# Side-chain changes in a minibinder against an N-acetyltransferase domain-containing protein

How does a small helical protein cover a surface on which hydrocarbon, hydrogen-bonding groups and charges lie side by side? This site on an N-acetyltransferase domain-containing protein poses that problem. Burying nonpolar surface is generally favorable, but a polar group stripped of water needs a new partner.

Target sequence: MACTMRPALRDDAAEISRVVLCALHESNARDYGPETIAQVARGFTPERVAAMTAERQVFVAMDSGRLVGTASRDGAIVRAVFVAPDAQGEGIGRALMAAVERAAEAAGVAALTLQSSLTATGFYDRLGYRPVRENLHGEERTIVMEKRLVRGQVGALSRLSGSTPHDSGGCACRQACGSSKANPSPGRL

Starting binder, 66 residues: SDEELVEIYLKEFGSPENFAHELIFRYNFFGMFFGEDMKKIIRRFIEKYGEKLTEEDLESLKEITQ

The predicted pose of the binder on its target:
Amino acid sequence: MACTMRPALRDDAAEISRVVLCALHESNARDYGPETIAQVARGFTPERVAAMTAERQVFVAMDSGRLVGTASRDGAIVRAVFVAPDAQGEGIGRALMAAVERAAEAAGVAALTLQSSLTATGFYDRLGYRPVRENLHGEERTIVMEKRLVRGQVGALSRLSGSTPHDSGGCACRQACGSSKANPSPGRL
Amino acid sequence: SDEELVEIYLKEFGSPENFAHELIFRYNFFGMFFGEDMKKIIRRFIEKYGEKLTEEDLESLKEITQ
């Protein structure tokens, strides 16, 4: 598979929006109420995605000219990671996360945080993220996870070190999943 | 007006705390991007109801509005 990662362009906004909306409706709708999904979707219209590319560092995954995934960082926080439902299970989420992590290291970011569903913690654990706390949103649980970035160790896949836990209090995008996650990665890994 | 919209949202969610928690969940968990129109509403909400919120929730809302 000739999948490549690149920075998002403003002209990608419609295709990014399509991927995100597909993932929300096909994966996340099973786990969350329809009003929540509808309101989140309003944050990912083409117009909102275009604005997002100016304010976050956004990457896209391309497969044979087709946009099949996206991920972003907002400072030290991973946000809005989504893989097209029909492209899941092919390592796209891992590749997007690697691109985000390389960009974060280049920007001098010492650690990345994100929020995961309970079912996606395995995916992020395999990427070197460790849980630091739980958040409760009514009956919904998310796990705040953190990975310390070590300069010159991007792609050091054999090192799954247990970094010192942080209570970051930070907000992380749970949609950063390519695993069995309700979002942004579709339910099966 | 923005203040009128704040009151409509509070009626829907039942409390300032519930409204704040929903916004924070959308932002943190889904990575929702908020447009300037919604950021103005959130700033108005913080001005009027911020004292009813925990410091943690207030910090999260301020982050959303940056």

All structures here are computer models, and every effect on binding is predicted from them rather than measured. Each step makes one change to the binder and compares it with the parent, the best design so far.

## Step 1: F29->G

This change is predicted to be neutral, and the parent stays. In binder helix 2, F29 rests against target Y32, S116, S117 and T142, a patch that glycine largely vacates. Binder R26 gains a hydrogen bond to target Q39 while other contacts disappear. The contacts do not explain why losing the ring costs so little.

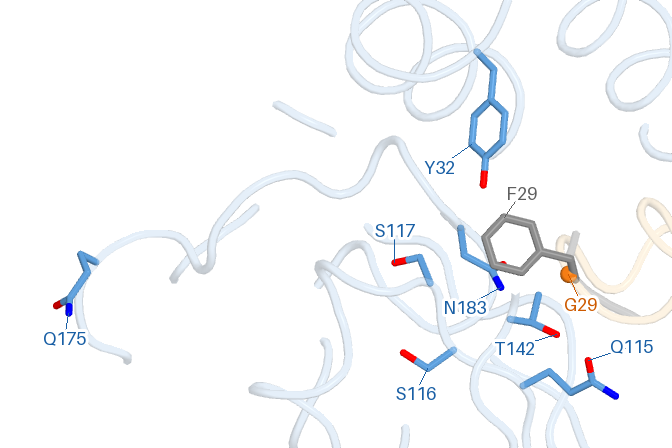
F29->G near target Y32, S116, S117 and T142, with the old side chain gray, the new one orange and target residues blue. Throughout, dashed lines are the polar contacts of just the one model drawn; the text counts only contacts that most of the models share.

## Step 2: F30->Y

Tyrosine is predicted to weaken binding. F30, also in binder helix 2, sits among target L24, Y32, T36, I37 and V40. The variant cannot be placed reliably, perhaps because these mostly nonpolar surroundings suit a hydroxyl poorly.

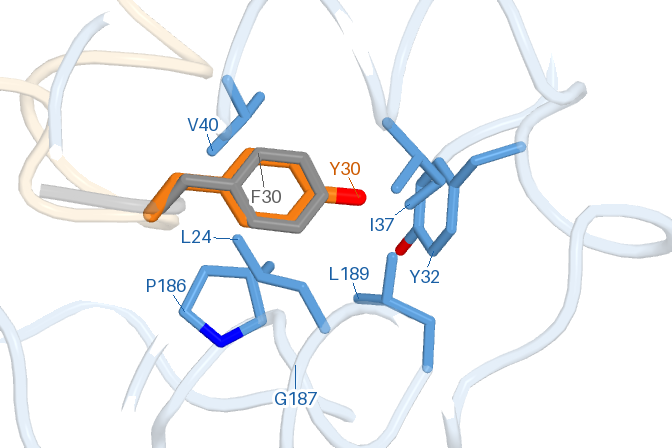
F30->Y beside target L24, Y32, I37 and V40.

## Step 3: F29->W

The calculation disfavors tryptophan and yields no dependable pose. Its indole may be too large for the space that phenylalanine occupies between target Y32 and T142.

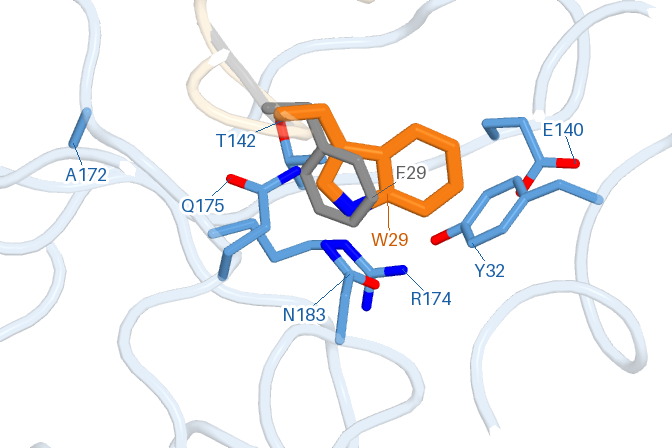
F29->W laid onto the parent's pose, near target Y32, E140 and T142.

## Step 4: Y27->H

Histidine is predicted to diminish binding. Y27 in binder helix 2 lies against target R79 and hydrogen-bonds to both it and target D74. A smaller, more polar ring may cover the arginine less well, though the variant's placement is uncertain.

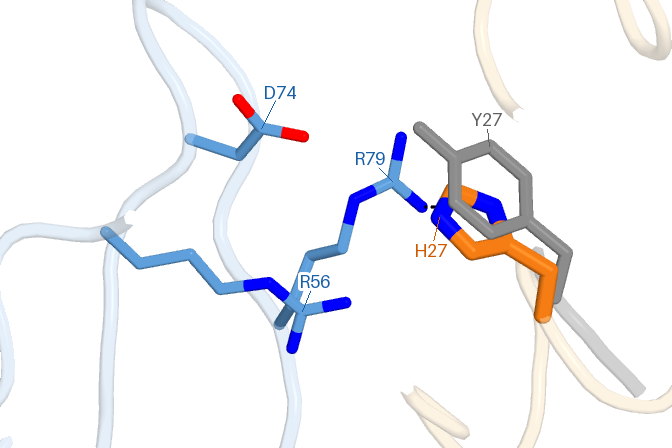
Y27->H with target R56, D74 and R79.

## Step 5: F33->Y

Predicted binding stays about the same, so the change is not kept. In the binder loop after helix 2, both rings touch target R48, A51, M52 and E55. Tyrosine adds a hydrogen bond to target E55 but loses contact with target R56, possibly an even trade.

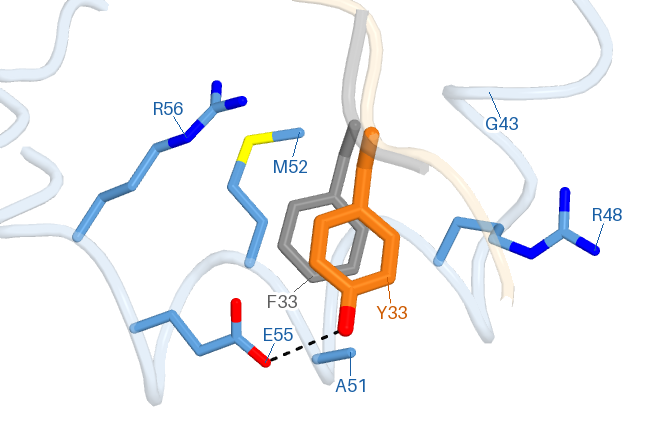
F33->Y among target R48, A51, M52, E55 and R56.

## Step 6: F29->L

The modelled interface improves, and L29 enters the parent. Leucine keeps the contacts with target Y32, S116, S117 and T142, and adds one with target L189 that does not persist in later models. A compact, branched side chain may fit here more easily than a flat ring.

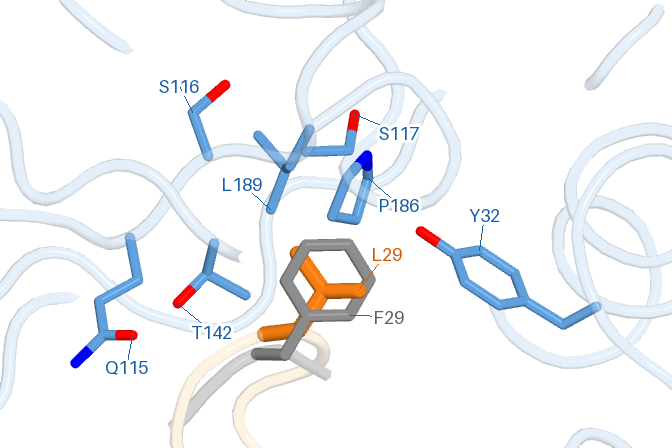
F29->L with target Y32, S116, S117, T142 and L189.

## Step 7: Y27->M

Methionine is predicted to be neutral and is not retained. It gives up tyrosine's side-chain hydrogen bond to target R79 but preserves the packing and the backbone hydrogen bond, suggesting that the hydroxyl is dispensable.

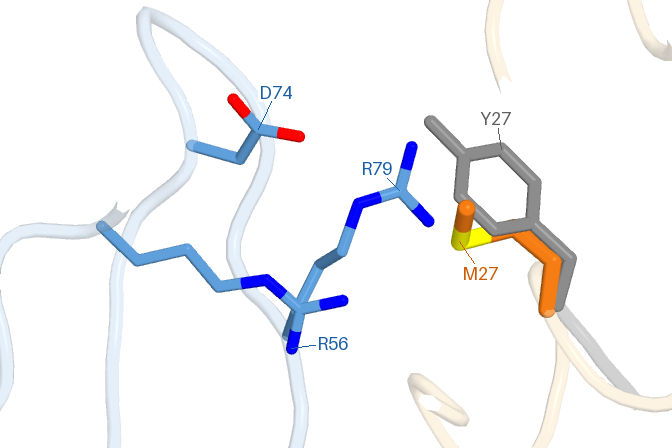
Y27->M near target R56, D74 and R79.

## Step 8: H21->S

The calculation has no clear preference, and the parent keeps H21. Either residue at this helix 2 position touches target H137, so the binder's imidazole appears unnecessary for that contact.

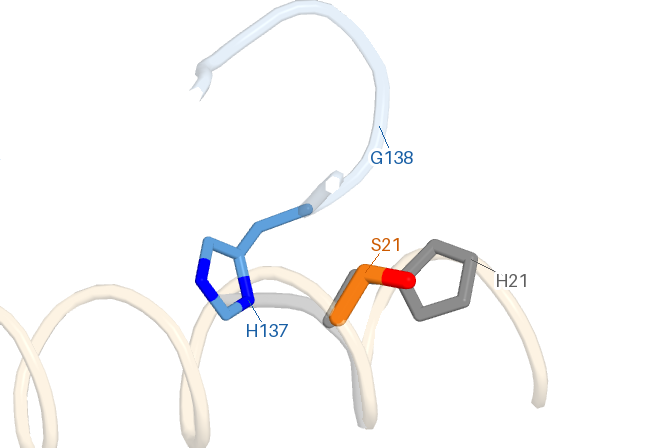
H21->S beside target H137 and G138.

## Step 9: F33->P

Proline is predicted to strengthen binding and is carried forward. This loop position's contacts shift from target R48, A51, M52 and E55 to target G43, F44 and M52. Binder M32 gains packing against target V40 and F44, although binder D37 loses its salt bridge to target R48. Proline restricts the backbone and may hold the loop in a better-fitting shape.

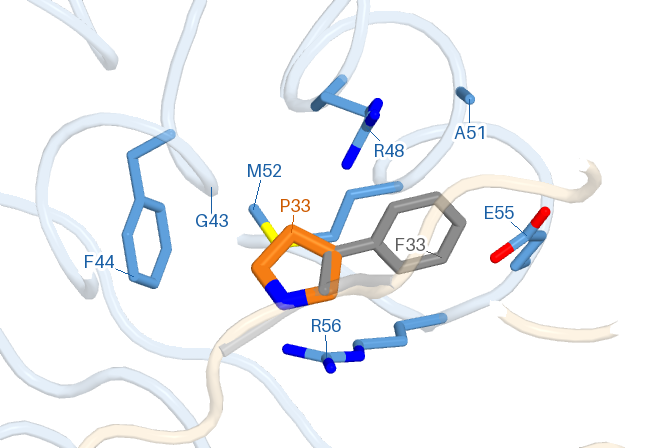
F33->P among target G43, F44, R48 and M52.

## Step 10: Y27->Q

Glutamine is predicted to be strongly deleterious. Tyrosine both covers target R79 and hydrogen-bonds to it, whereas the variant has no reliable pose. Since the similarly sized methionine is tolerated, albeit in an earlier parent, polarity is a likelier cause than size.

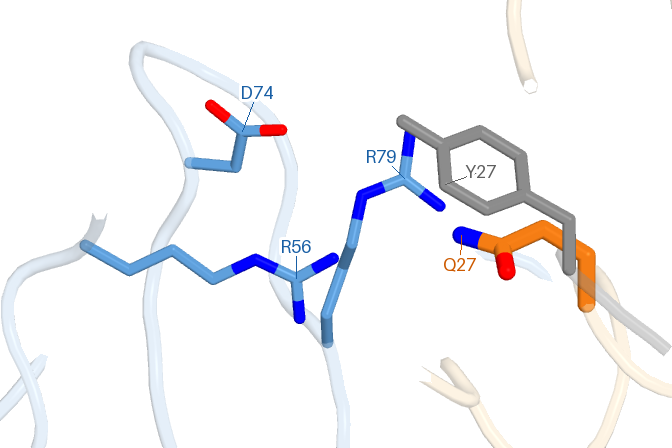
Y27->Q with target R56, D74 and R79.

## Step 11: L29->Y

The modelled interface deteriorates sharply. Tyrosine retains leucine's packing partners and adds hydrogen bonds to target Y32 and S185, while salt bridges form elsewhere. These contacts do not account for the result, though crowding or the cost of burying a hydroxyl may contribute.

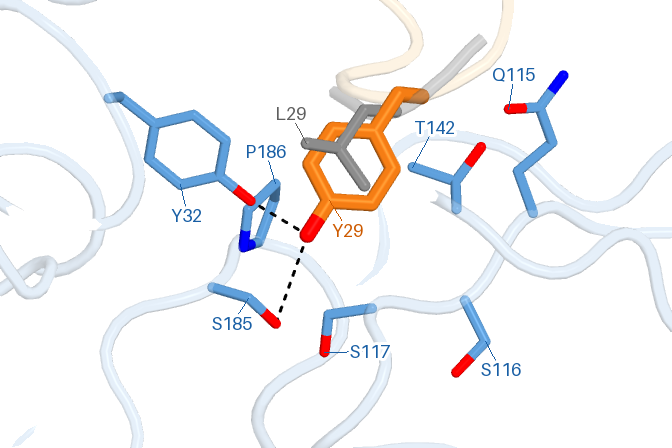
L29->Y near target Y32, S116, S117, T142 and S185.

## Step 12: M32->E

This change is predicted to weaken binding greatly. In the binder loop, M32 lies against target V40, G43 and F44. No trustworthy pose emerges with glutamate, plausibly because this nonpolar patch cannot compensate a carboxylate for its lost water.

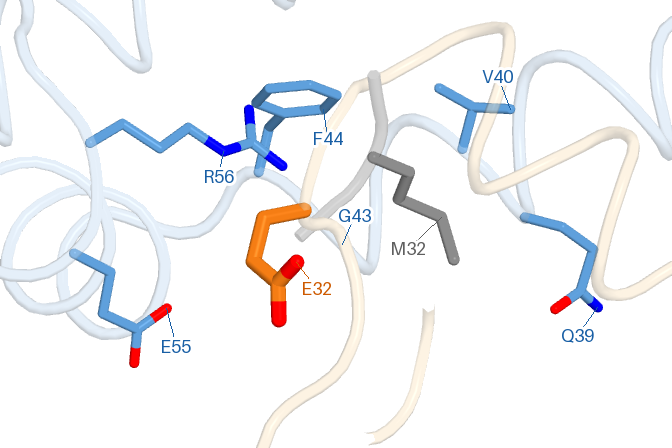
M32->E laid onto the parent's pose, beside target V40, G43 and F44.

## Step 13: F30->N

Asparagine is heavily disfavored by the calculation. The parent's F30 contacts target L24, N28, Y32 and V40, while the variant's binding mode is unresolved. A short amide probably cannot replace the ring's broad hydrophobic surface.

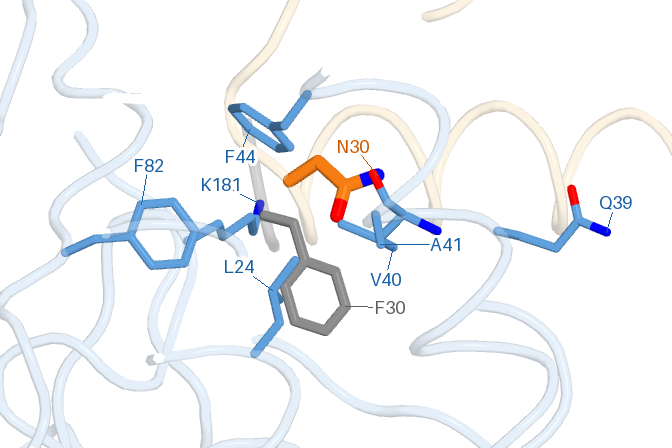
F30->N superimposed on the parent's pose, near target L24, V40, F44 and F82.

## Step 14: N28->D

Aspartate is predicted to diminish binding. Binder N28, in helix 2, touches target Q115. Its replacement adds a hydrogen bond there and a contact with target H137, but binder Y27 loses its hydrogen bond to target R79. The cost of partly burying a charge may outweigh the gains.

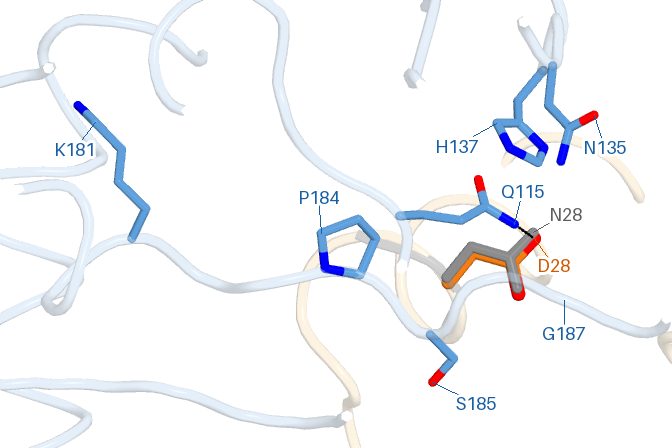
N28->D with target Q115, N135 and H137.

## Step 15: L29->A

Alanine is predicted to weaken binding markedly, and the variant cannot be positioned with confidence. Losing leucine's packing against target Y32, S116, S117 and T142 is a tempting explanation. Yet glycine is tolerated in the starting design, so size alone cannot be the answer, and the different parent may matter.

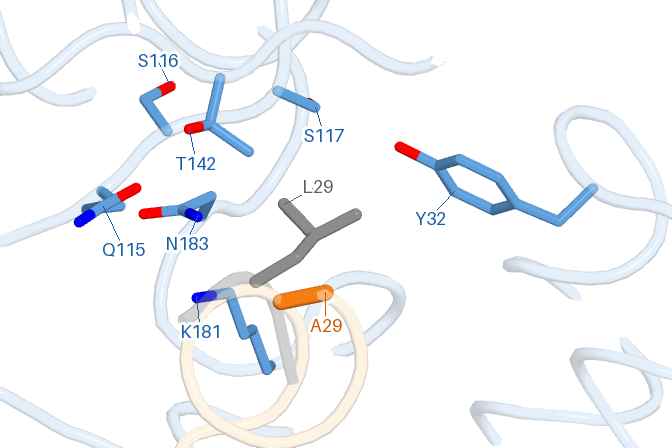
L29->A laid onto the parent's pose, near target Y32, S116, S117 and T142.

## Step 16: Y27->W

Tryptophan is predicted to boost binding and joins the parent. It still lies against target R79, with a backbone hydrogen bond in place of tyrosine's side-chain bond. Elsewhere, binder P33 reaches target R48, and binder E56 forms a salt bridge with target R133. The broad indole may cover the arginine better, possibly through cation-pi attraction.

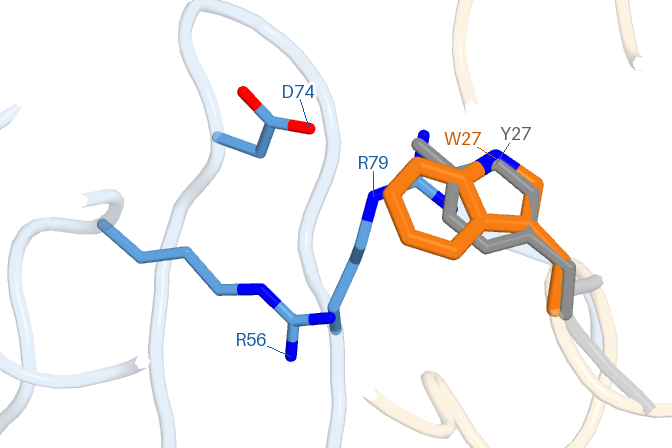
Y27->W beside target R56, D74 and R79.

## Step 17: F25->G

The modelled interface deteriorates severely. From binder helix 2, F25 spans target Y32, H137, E140 and T142, whereas glycine makes no lasting contact. Binder L29 also loses touch with target S116. New hydrogen bonds elsewhere apparently cannot make up for the ring, and glycine may also loosen the helix.

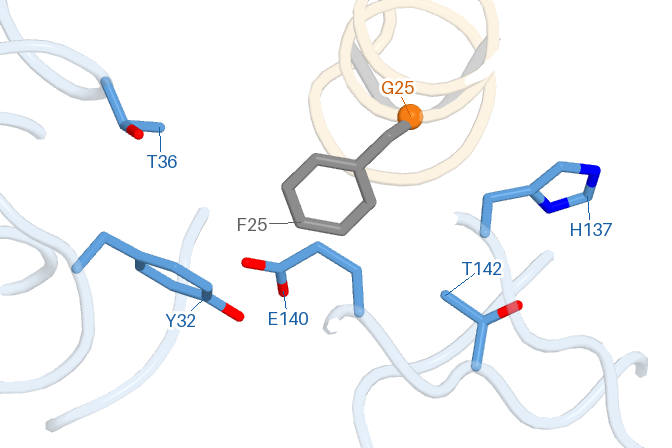
F25->G with target Y32, H137, E140 and T142.

## Step 18: E22->S

Serine is predicted to be beneficial and is kept. In binder helix 2, E22 only grazes target T36, while S22 hydrogen-bonds to target Q39. Binder F13, H21 and F30 gain contacts with target Q39, G138 and F82, respectively. A short, neutral side chain may let the binder settle closer.

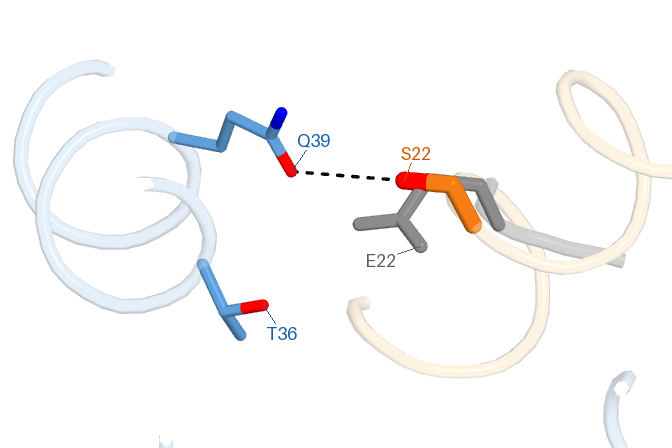
E22->S near target T36 and Q39.

## The resulting design: E22->S, Y27->W, F29->L and F33->P

The best design of the series carries these four changes, and the calculation favors it far above the start, with a confidently modelled interface.

Final sequence: SDEELVEIYLKEFGSPENFAHSLIFRWNLFGMPFGEDMKKIIRRFIEKYGEKLTEEDLESLKEITQ

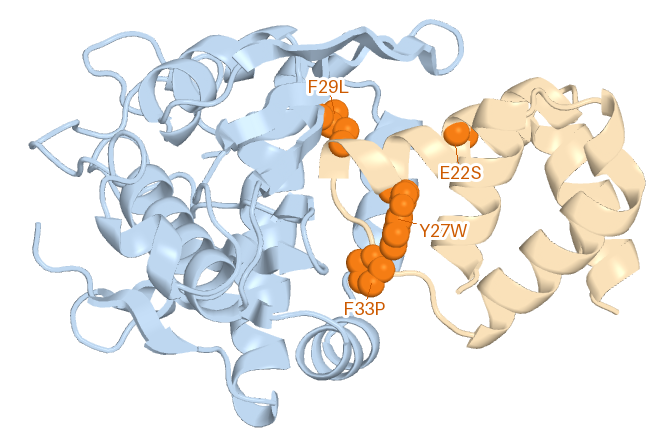
The final complex, with the target pale blue, the binder pale orange and the side chains that differ from the start as orange spheres.

## What this target wants from a binder

The predictions favor a largely hydrophobic face on binder helix 2 and the following loop. Phenylalanine suits binder position 25, against target Y32 and H137, and position 30, against target L24 and V40. At binder position 27, they favor nonpolar surface over target R79, with tryptophan the best of those tried. Leucine is preferred at binder position 29, although no simple size rule holds there.

In the binder loop, the models favor M32 and P33 over the patch around target G43 and F44. Neutral polar residues suit binder positions 22 and 28, with serine facing target Q39 and asparagine facing target Q115.

The calculations argue against acidic residues at binder positions 22, 28 and 32, histidine or glutamine at 27, alanine, tyrosine or tryptophan at 29, added polarity at 30, and glycine at 25. An extra hydrogen bond is a poor guide on its own, since new ones appear in favored, neutral and disfavored variants alike.